Biochemist: The target is a cation transporter from Magnetospirillum, possibly just one domain of it: MDKVAALEVRHRISLAGSAEIAAAALAGLPGLVQVEGRGQRLDLAYDLRLVNLDSILTVVRLAGIQPKTSMLARLHRAWIRFTDDNALSSATDPGHGCCSRPPKGR

The starting minibinder is: LSEEEREFLIILAKYARAYIEGKPKGPNEPMNEFAFSALYELFKEGDPEVEEFLKEFDPELYEYMKKAVKEIEKLQ

Predicted starting complex, target first:
């Protein structure tokens, strides 16, 4: 019986290498609901309570696959982090309606 | 441009337009500001694939961003 509500988000990201290899490396990672790699596109569904994009990308890099490095691709991942943070904040503190801040620095 | 990058640019255009139009503050204001800033940086870098896509997709926003980069560069 699963009593914990999942906070599932879905994103597609660009890689600079085989998304099939990246998806295989991610198999079984706690918090990943679904992963599919096709060409250089990685399709992700994951539970923000258990995992985040940075953790996923750490595994991808350890498998020897880099995310795409263009400014557009970097901004896309920053947007994902930003919107993921908003979703997590709303889920953990819905009574306050807390506004997130734009991502800055690291 | 990949399909996900095109989808992202369409999202950026939507939120950047809301920023430019001065829509009242609300829960979307940080996203509007992010999107405008992101498009500004992309146009400042001069990525030709991004500029070509936006010129086709939203020529008014394309022209606005081109002018915005030129005007801000004059102040520096």
């Amino acid at each position: 019986m699963d009593k914990v509500a999942a906070l599932e988000v879905r994103h597609r990201i660009s890689l600079a290498g085989s998304a099939e290899i990246a998806a295989a490396a991610l198999a079984g990672l706690p918090g990943l609901v679904q992963v599919e790699g096709r060409g250089q596109r990685l399709d992700l569904a994951y539970d923000l309570r258990l995992v985040n994009l940075d953790s996923i990308l750490t595994v991808v890099r350890l498998a020897g696959i880099q995310p795409k490095t263009s400014m557009l691709a970097r901004l896309h991942r920053a947007w994902i982090r930003f919107t993921d943070d908003n979703a997590l904040s709303s889920a953990t503190d819905p009574g306050h309606g807390c506004c997130s801040r734009p991502p800055k620095g690291r | 441009l990949s399909e996900e990058e095109r989808e992202f640019l369409i999202i950026l255009a939507k939120y950047a337009r809301a920023y430019i139009e001065g829509k009242p503050k609300g829960p979307n204001e940080p996203m509007n500001e992010f999107a405008f800033s992101a498009l500004y940086e992309l146009f400042k870098e001069g990525d030709p694939e991004v500029e070509e896509f936006l010129k086709e997709f939203d020529p008014e926003l394309y022209e606005y961003m081109k002018k915005a980069v030129k005007e801000i560069e004059k102040l520096q």

Structural biologist: Every structure and binding change here is computed, not measured, and reflects a model's assessment of each variant's interface.

Biochemist: True or false: with E4F, Y15L, L42Y and E45K, the binder is predicted to bind less well.

Structural biologist: True, far less well, with no reliable pose. The mutations disturb both contacting helices, including E4's hydrogen bond to target S14 and L42's packing against target M71, L72 and L75.

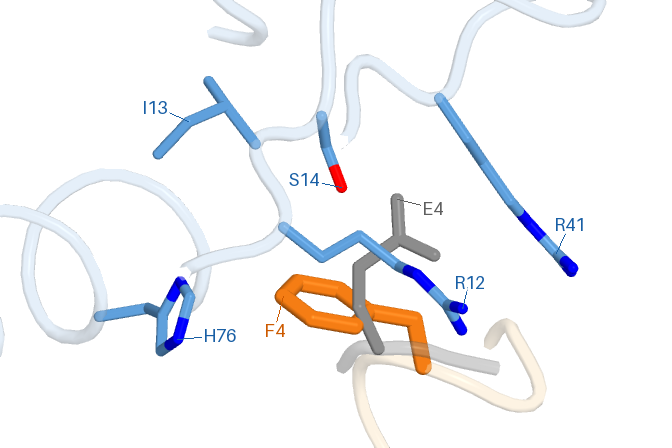
E4F near target I13, S14 and R41, with the old side chain gray, the new one orange and target residues blue. Each close-up shows one of several predicted models, with close polar atoms joined by dashes; the discussion ignores those that don't recur across predictions.

Biochemist: Would F34Y, E41L and V50E be worth keeping?

Structural biologist: No, predicted binding declines. In helix 2, Y34 keeps target A78, W79 and F82 but loses P103, while L41 still only grazes M71. E50's new hydrogen bond to the target's L72 backbone apparently doesn't compensate.

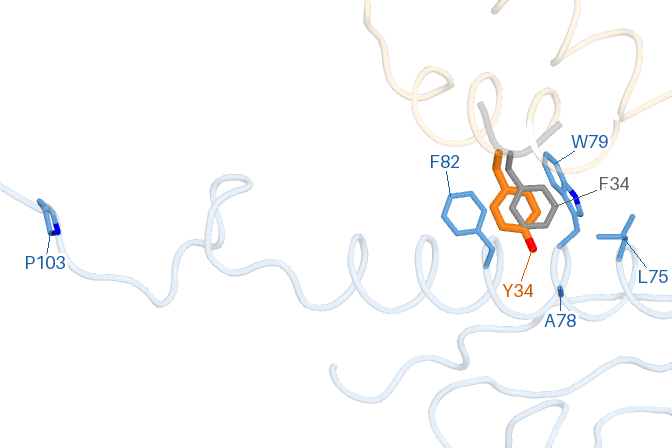
F34Y beside target A78, W79, F82 and P103.

Biochemist: Would you expect E5F, L9E and F34M to loosen the hold?

Structural biologist: Yes, greatly. In helix 1, F5 trades a salt bridge with target K68 for packing, although binder E4 picks that bridge up. E9 puts charge beside the target's greasy L72, probably a poor match, and M34 loses target P103.

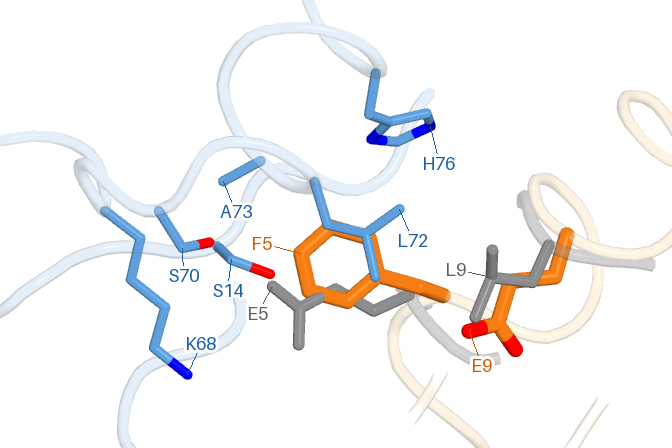
E5F and L9E near target K68, L72 and H76.

Biochemist: True or false: F34N, A38L, E41M and E45I weaken predicted binding.

Structural biologist: True. Small, polar N34 loses target A78 and P103, and likely suits that nonpolar surface poorly. L38 moves from target L75 to W79, M41 reaches L75, and I45 nearly leaves M71.

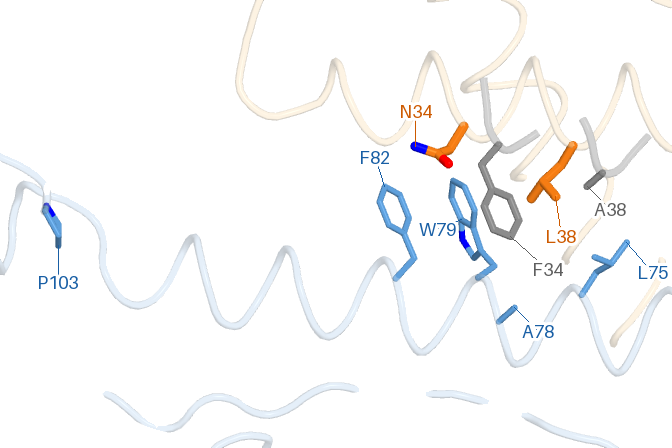
F34N and A38L near target L75, A78, W79 and F82.

Biochemist: Should we adopt E5L, F34Y and E41Y?

Structural biologist: No, predicted binding falls sharply, leaving no dependable pose. Leucine cannot replace E5's salt bridge to target K68, though either tyrosine could also contribute.

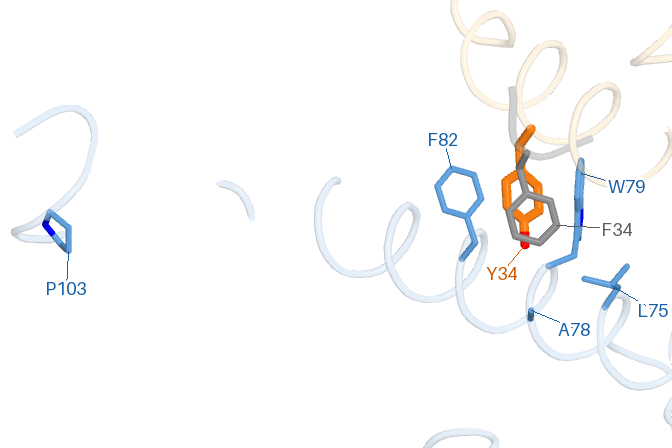
F34Y with target A78, W79 and F82.

Biochemist: Would S2D, F8L and F34L loosen the grip?

Structural biologist: Yes, severely; the model cannot settle on a placement. Binder F8 spans target L72, L75, H76 and W79, and F34 also meets W79. Smaller leucines may leave that surface poorly covered.

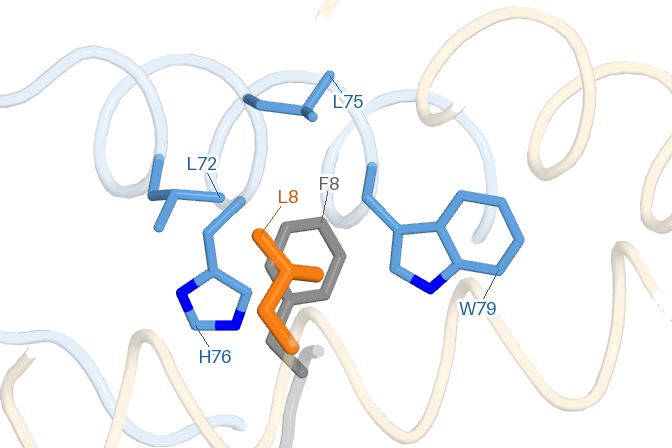
F8L facing target L72, L75, H76 and W79.

Biochemist: True or false: I11T, N28Q, E41I and E45D reduce predicted binding.

Structural biologist: False, it stays about level. I41 now packs against target M71 and L75, T11 and D45 keep their predecessors' partners, and Q28 makes no lasting contact. Binder P30 loses target F82. We keep the starting design.

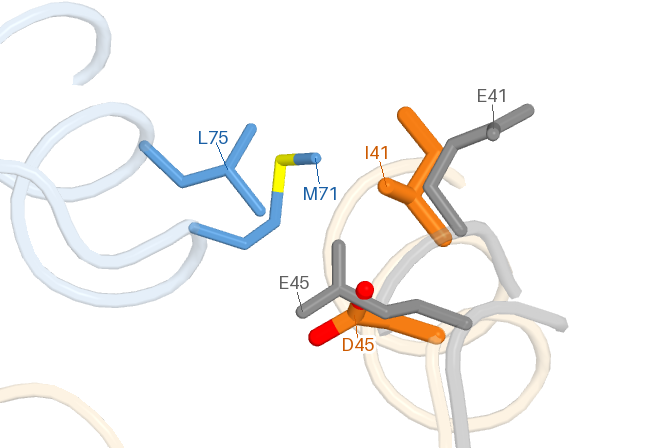
E41I and E45D beside target M71 and L75.

Biochemist: Are E4R, F8E and E45V worth taking?

Structural biologist: No, predicted binding drops steeply, without a credible pose. E8 puts charge where a ring lay against target leucines, and R4 may repel the target's R41.

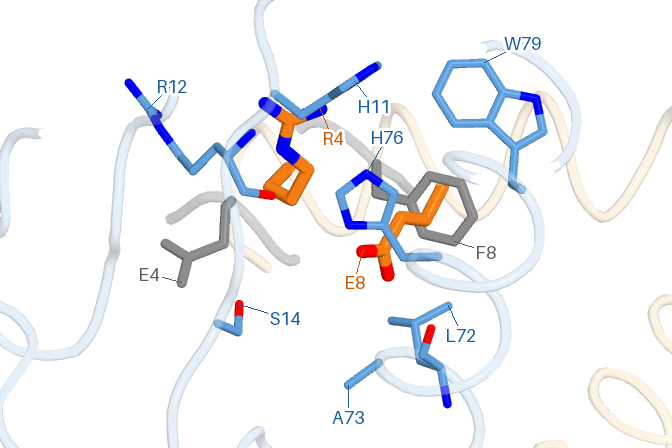
E4R and F8E near target R12, S14, L72 and W79.

Biochemist: Do you expect F8L, L9V and I11W to slacken the hold?

Structural biologist: Yes, greatly. L8 loses target L72 and V9 scarcely reaches it, while W11 stays on W79. The binder shifts, breaking its links from E4 to target S14 and E5 to target K68.

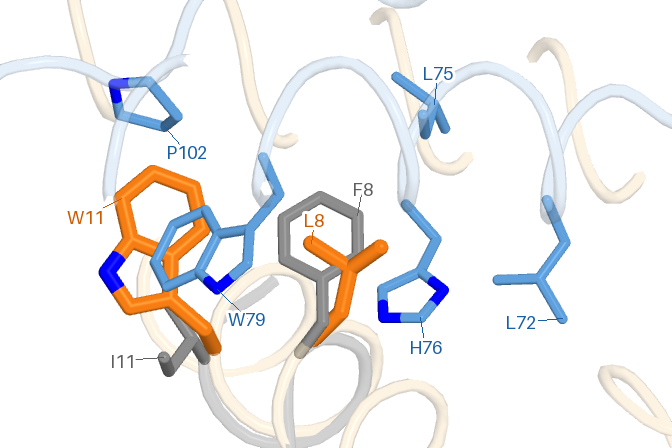
F8L and I11W near target L72 and W79, with the old binder laid onto the new pose.

Biochemist: True or false: S2N, I11T and M31Y worsen predicted binding.

Structural biologist: False, it improves, and this becomes the current lead. Y31 keeps methionine's contacts with target W79 and F82, extends to T83, R101 and P102, and hydrogen-bonds to N86. That longer, polar-tipped reach plausibly helps, but isn't tested alone. N2 preserves the bond to target S14, and T11 adds target R106.

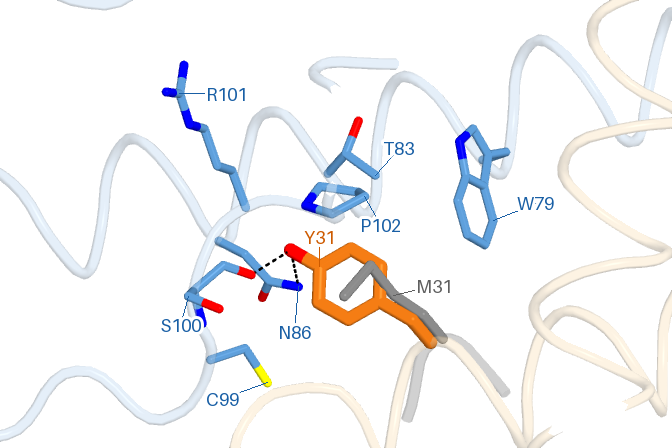
M31Y among target W79, T83, N86, R101 and P102.

Biochemist: Would Y19L, S37E, E41I and E45D be worth adding?

Structural biologist: Yes, predicted binding improves, so this is now the current lead. I41 lays a nonpolar side chain on target M71 and L75, D45 stays on M71, and binder L12 gains target W79. L19 and E37 make no stable contact. E41I and E45D appeared earlier in a neutral variant, so the gain may depend on their company.

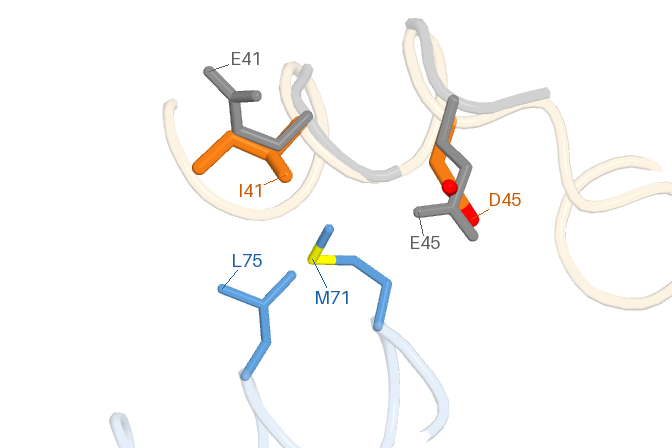
E41I and E45D against target M71 and L75.

Biochemist: Would you expect E3D, L12R, Y31K and V50A to loosen binding?

Structural biologist: Yes, drastically, and the pose changes. D3 loses salt bridges to target R12 and R41, the binder's new R12 leaves target W79, and K31 gives up all of tyrosine's contacts. A50 still meets target L72.

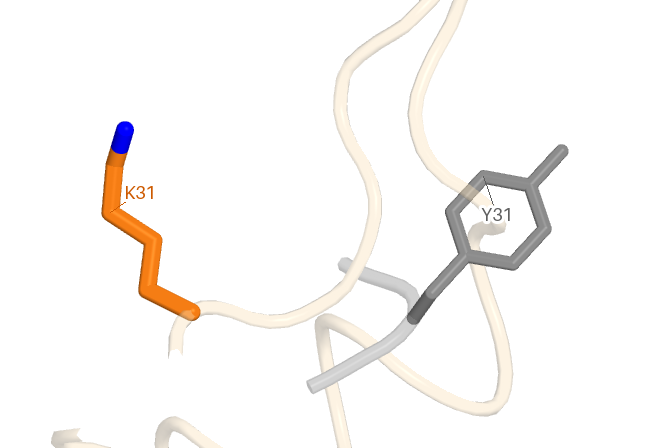
Y31K, with the old binder laid onto the new pose and no target residue close enough to draw.

Biochemist: True or false: F8H, L12R, P30F and F34L bind less well than the current lead in the prediction.

Structural biologist: True, by a wide margin, with no trustworthy pose. Binder positions 8, 12 and 34 all contact target W79, and making them more polar or smaller probably undoes that hydrophobic cluster.

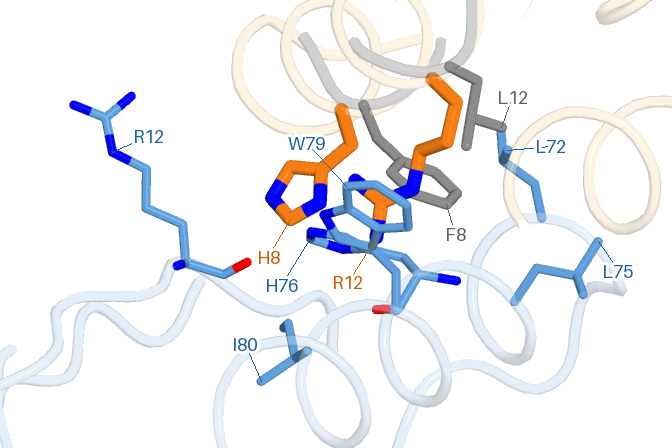
F8H and L12R near target L75, H76 and W79, with the variant laid onto the earlier pose.

Biochemist: Would you keep L1A, E5M, Y31F and A38V?

Structural biologist: No, predicted binding is much poorer and the placement uncertain. M5 lacks the charge that pairs with target K68, and F31 lacks the hydroxyl for target N86. Either loss could matter.

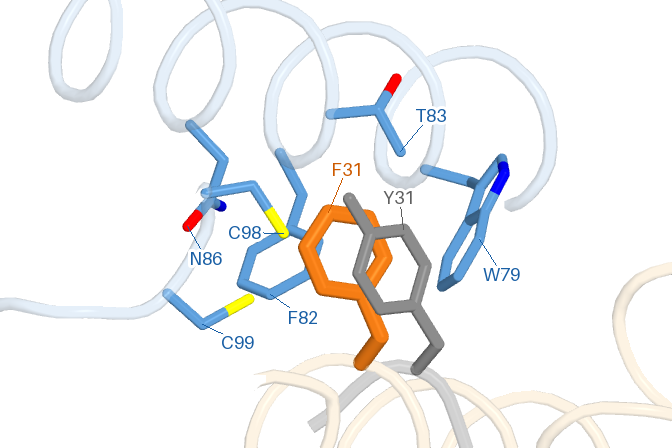
Y31F beside target W79, F82 and N86.

Biochemist: Should E4D, E5Q, F8W and A38F weaken the hold?

Structural biologist: Yes, greatly in the model, despite some gains. W8 keeps phenylalanine's partners, F38 adds target A78 and W79, and D4 forms salt bridges with target R12 and R41. But the binder loses its bonds to target S14 and K68, and L9 leaves target L72, which may outweigh them.

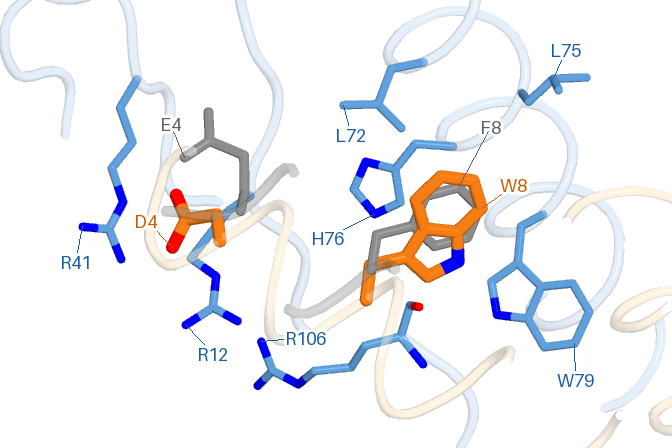
F8W and E4D near target R12, R41, L72 and W79.

Biochemist: True or false: N2P, P30G and A38I cost predicted binding.

Structural biologist: False, it barely moves, and the current lead stands. P2 drops the bond to target S14, G30 still skims F82, and I38 adds W79 to L75. Binder N28 takes over from Y31 in hydrogen-bonding to target N86, perhaps cushioning that loss.

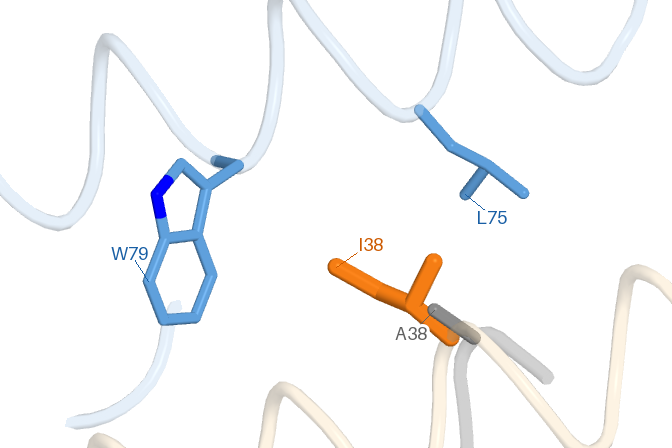
A38I beside target L75 and W79.

Biochemist: Are E3L, E5Q and F8I worth adopting?

Structural biologist: No, predicted binding plunges and no convincing pose emerges. Helix 1 gives up the acids that pair with target R12, R41 and K68, along with its ring at position 8.

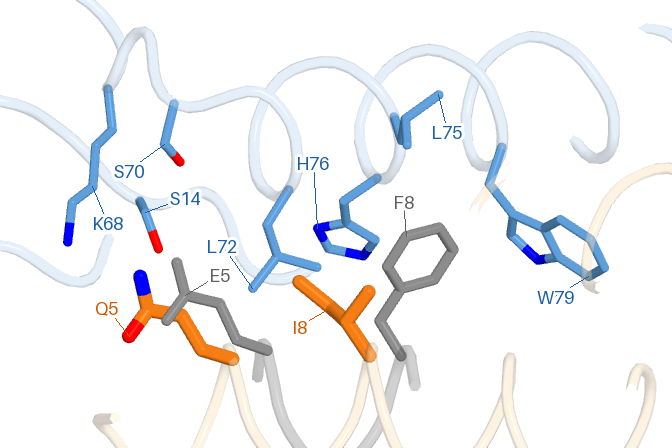
F8I and E5Q near target K68, L72 and W79.

Biochemist: Would you expect E4S, F8N and F34L to loosen the grip?

Structural biologist: Yes, severely, with no clear pose. Both phenylalanines against target W79 are gone, and serine may be too short to reach target S14 as E4 does.

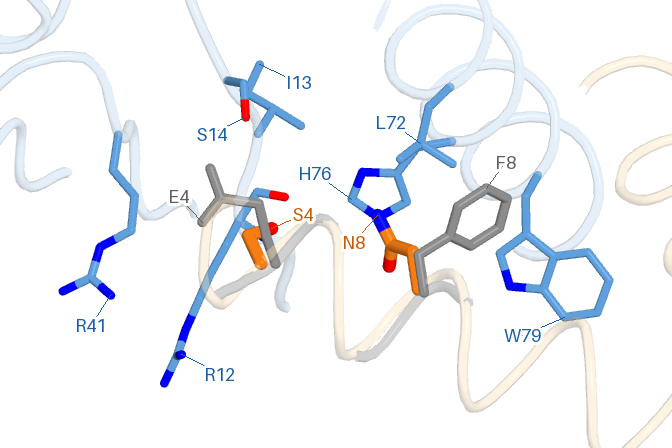
F8N and E4S near target S14, R41 and W79, with the variant laid onto the earlier pose.

Biochemist: True or false: N2D, E5K, Y31F and D45W lower predicted binding.

Structural biologist: True, considerably, and the pose shifts. K5 replaces the salt bridge to target K68 with a like charge. F31 keeps its packing but cannot bond to target N86, D2 only brushes S14, and W45 adds no partner beyond M71.

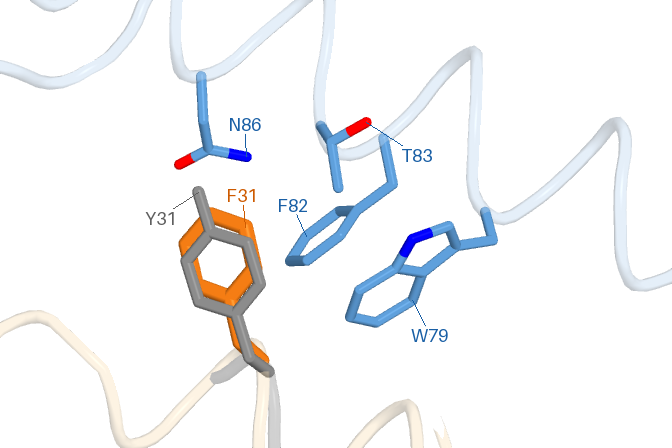
Y31F against target W79, F82, T83 and N86.

Biochemist: Which design comes out best?

Structural biologist: The one carrying S2N, I11T, Y19L, M31Y, S37E, E41I and E45D. It has a confident predicted interface and is expected to bind better than the start: LNEEEREFLITLAKYARALIEGKPKGPNEPYNEFAFEALYILFKDGDPEVEEFLKEFDPELYEYMKKAVKEIEKLQ

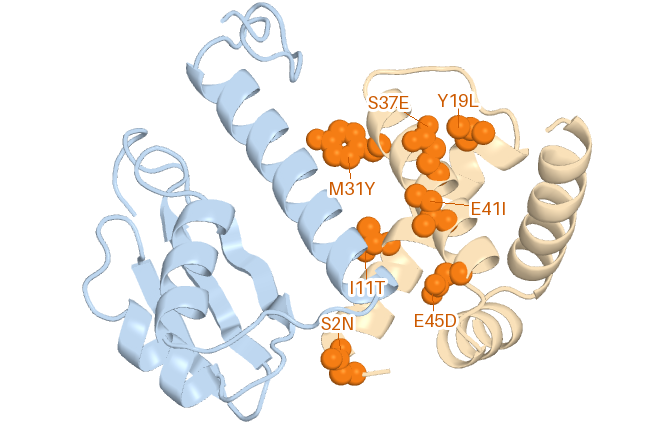
The final complex, with the target pale blue, the binder pale orange and side chains that differ from the start as orange spheres.

Biochemist: What does this target want from a binder?

Structural biologist: The predictions favor hydrophobic cover for its helical face from M71 to F82, especially W79. The binder supplies phenylalanines at 8 and 34, leucines at 9, 12 and 42, isoleucine at 41, and tyrosine at 15. Another tyrosine, at 31, extends the packing and offers a hydroxyl to target N86. Alongside, glutamates at binder positions 3, 4 and 5 meet target R12, R41, S14 and K68.

Positions 2, 11, 30 and 38 look more forgiving. The predictions argue against replacing F8 or F34, removing or reversing E5's charge, and putting charge at 9, 12 or 31. Since mutations always come in groups, these preferences are inferred from patterns across variants.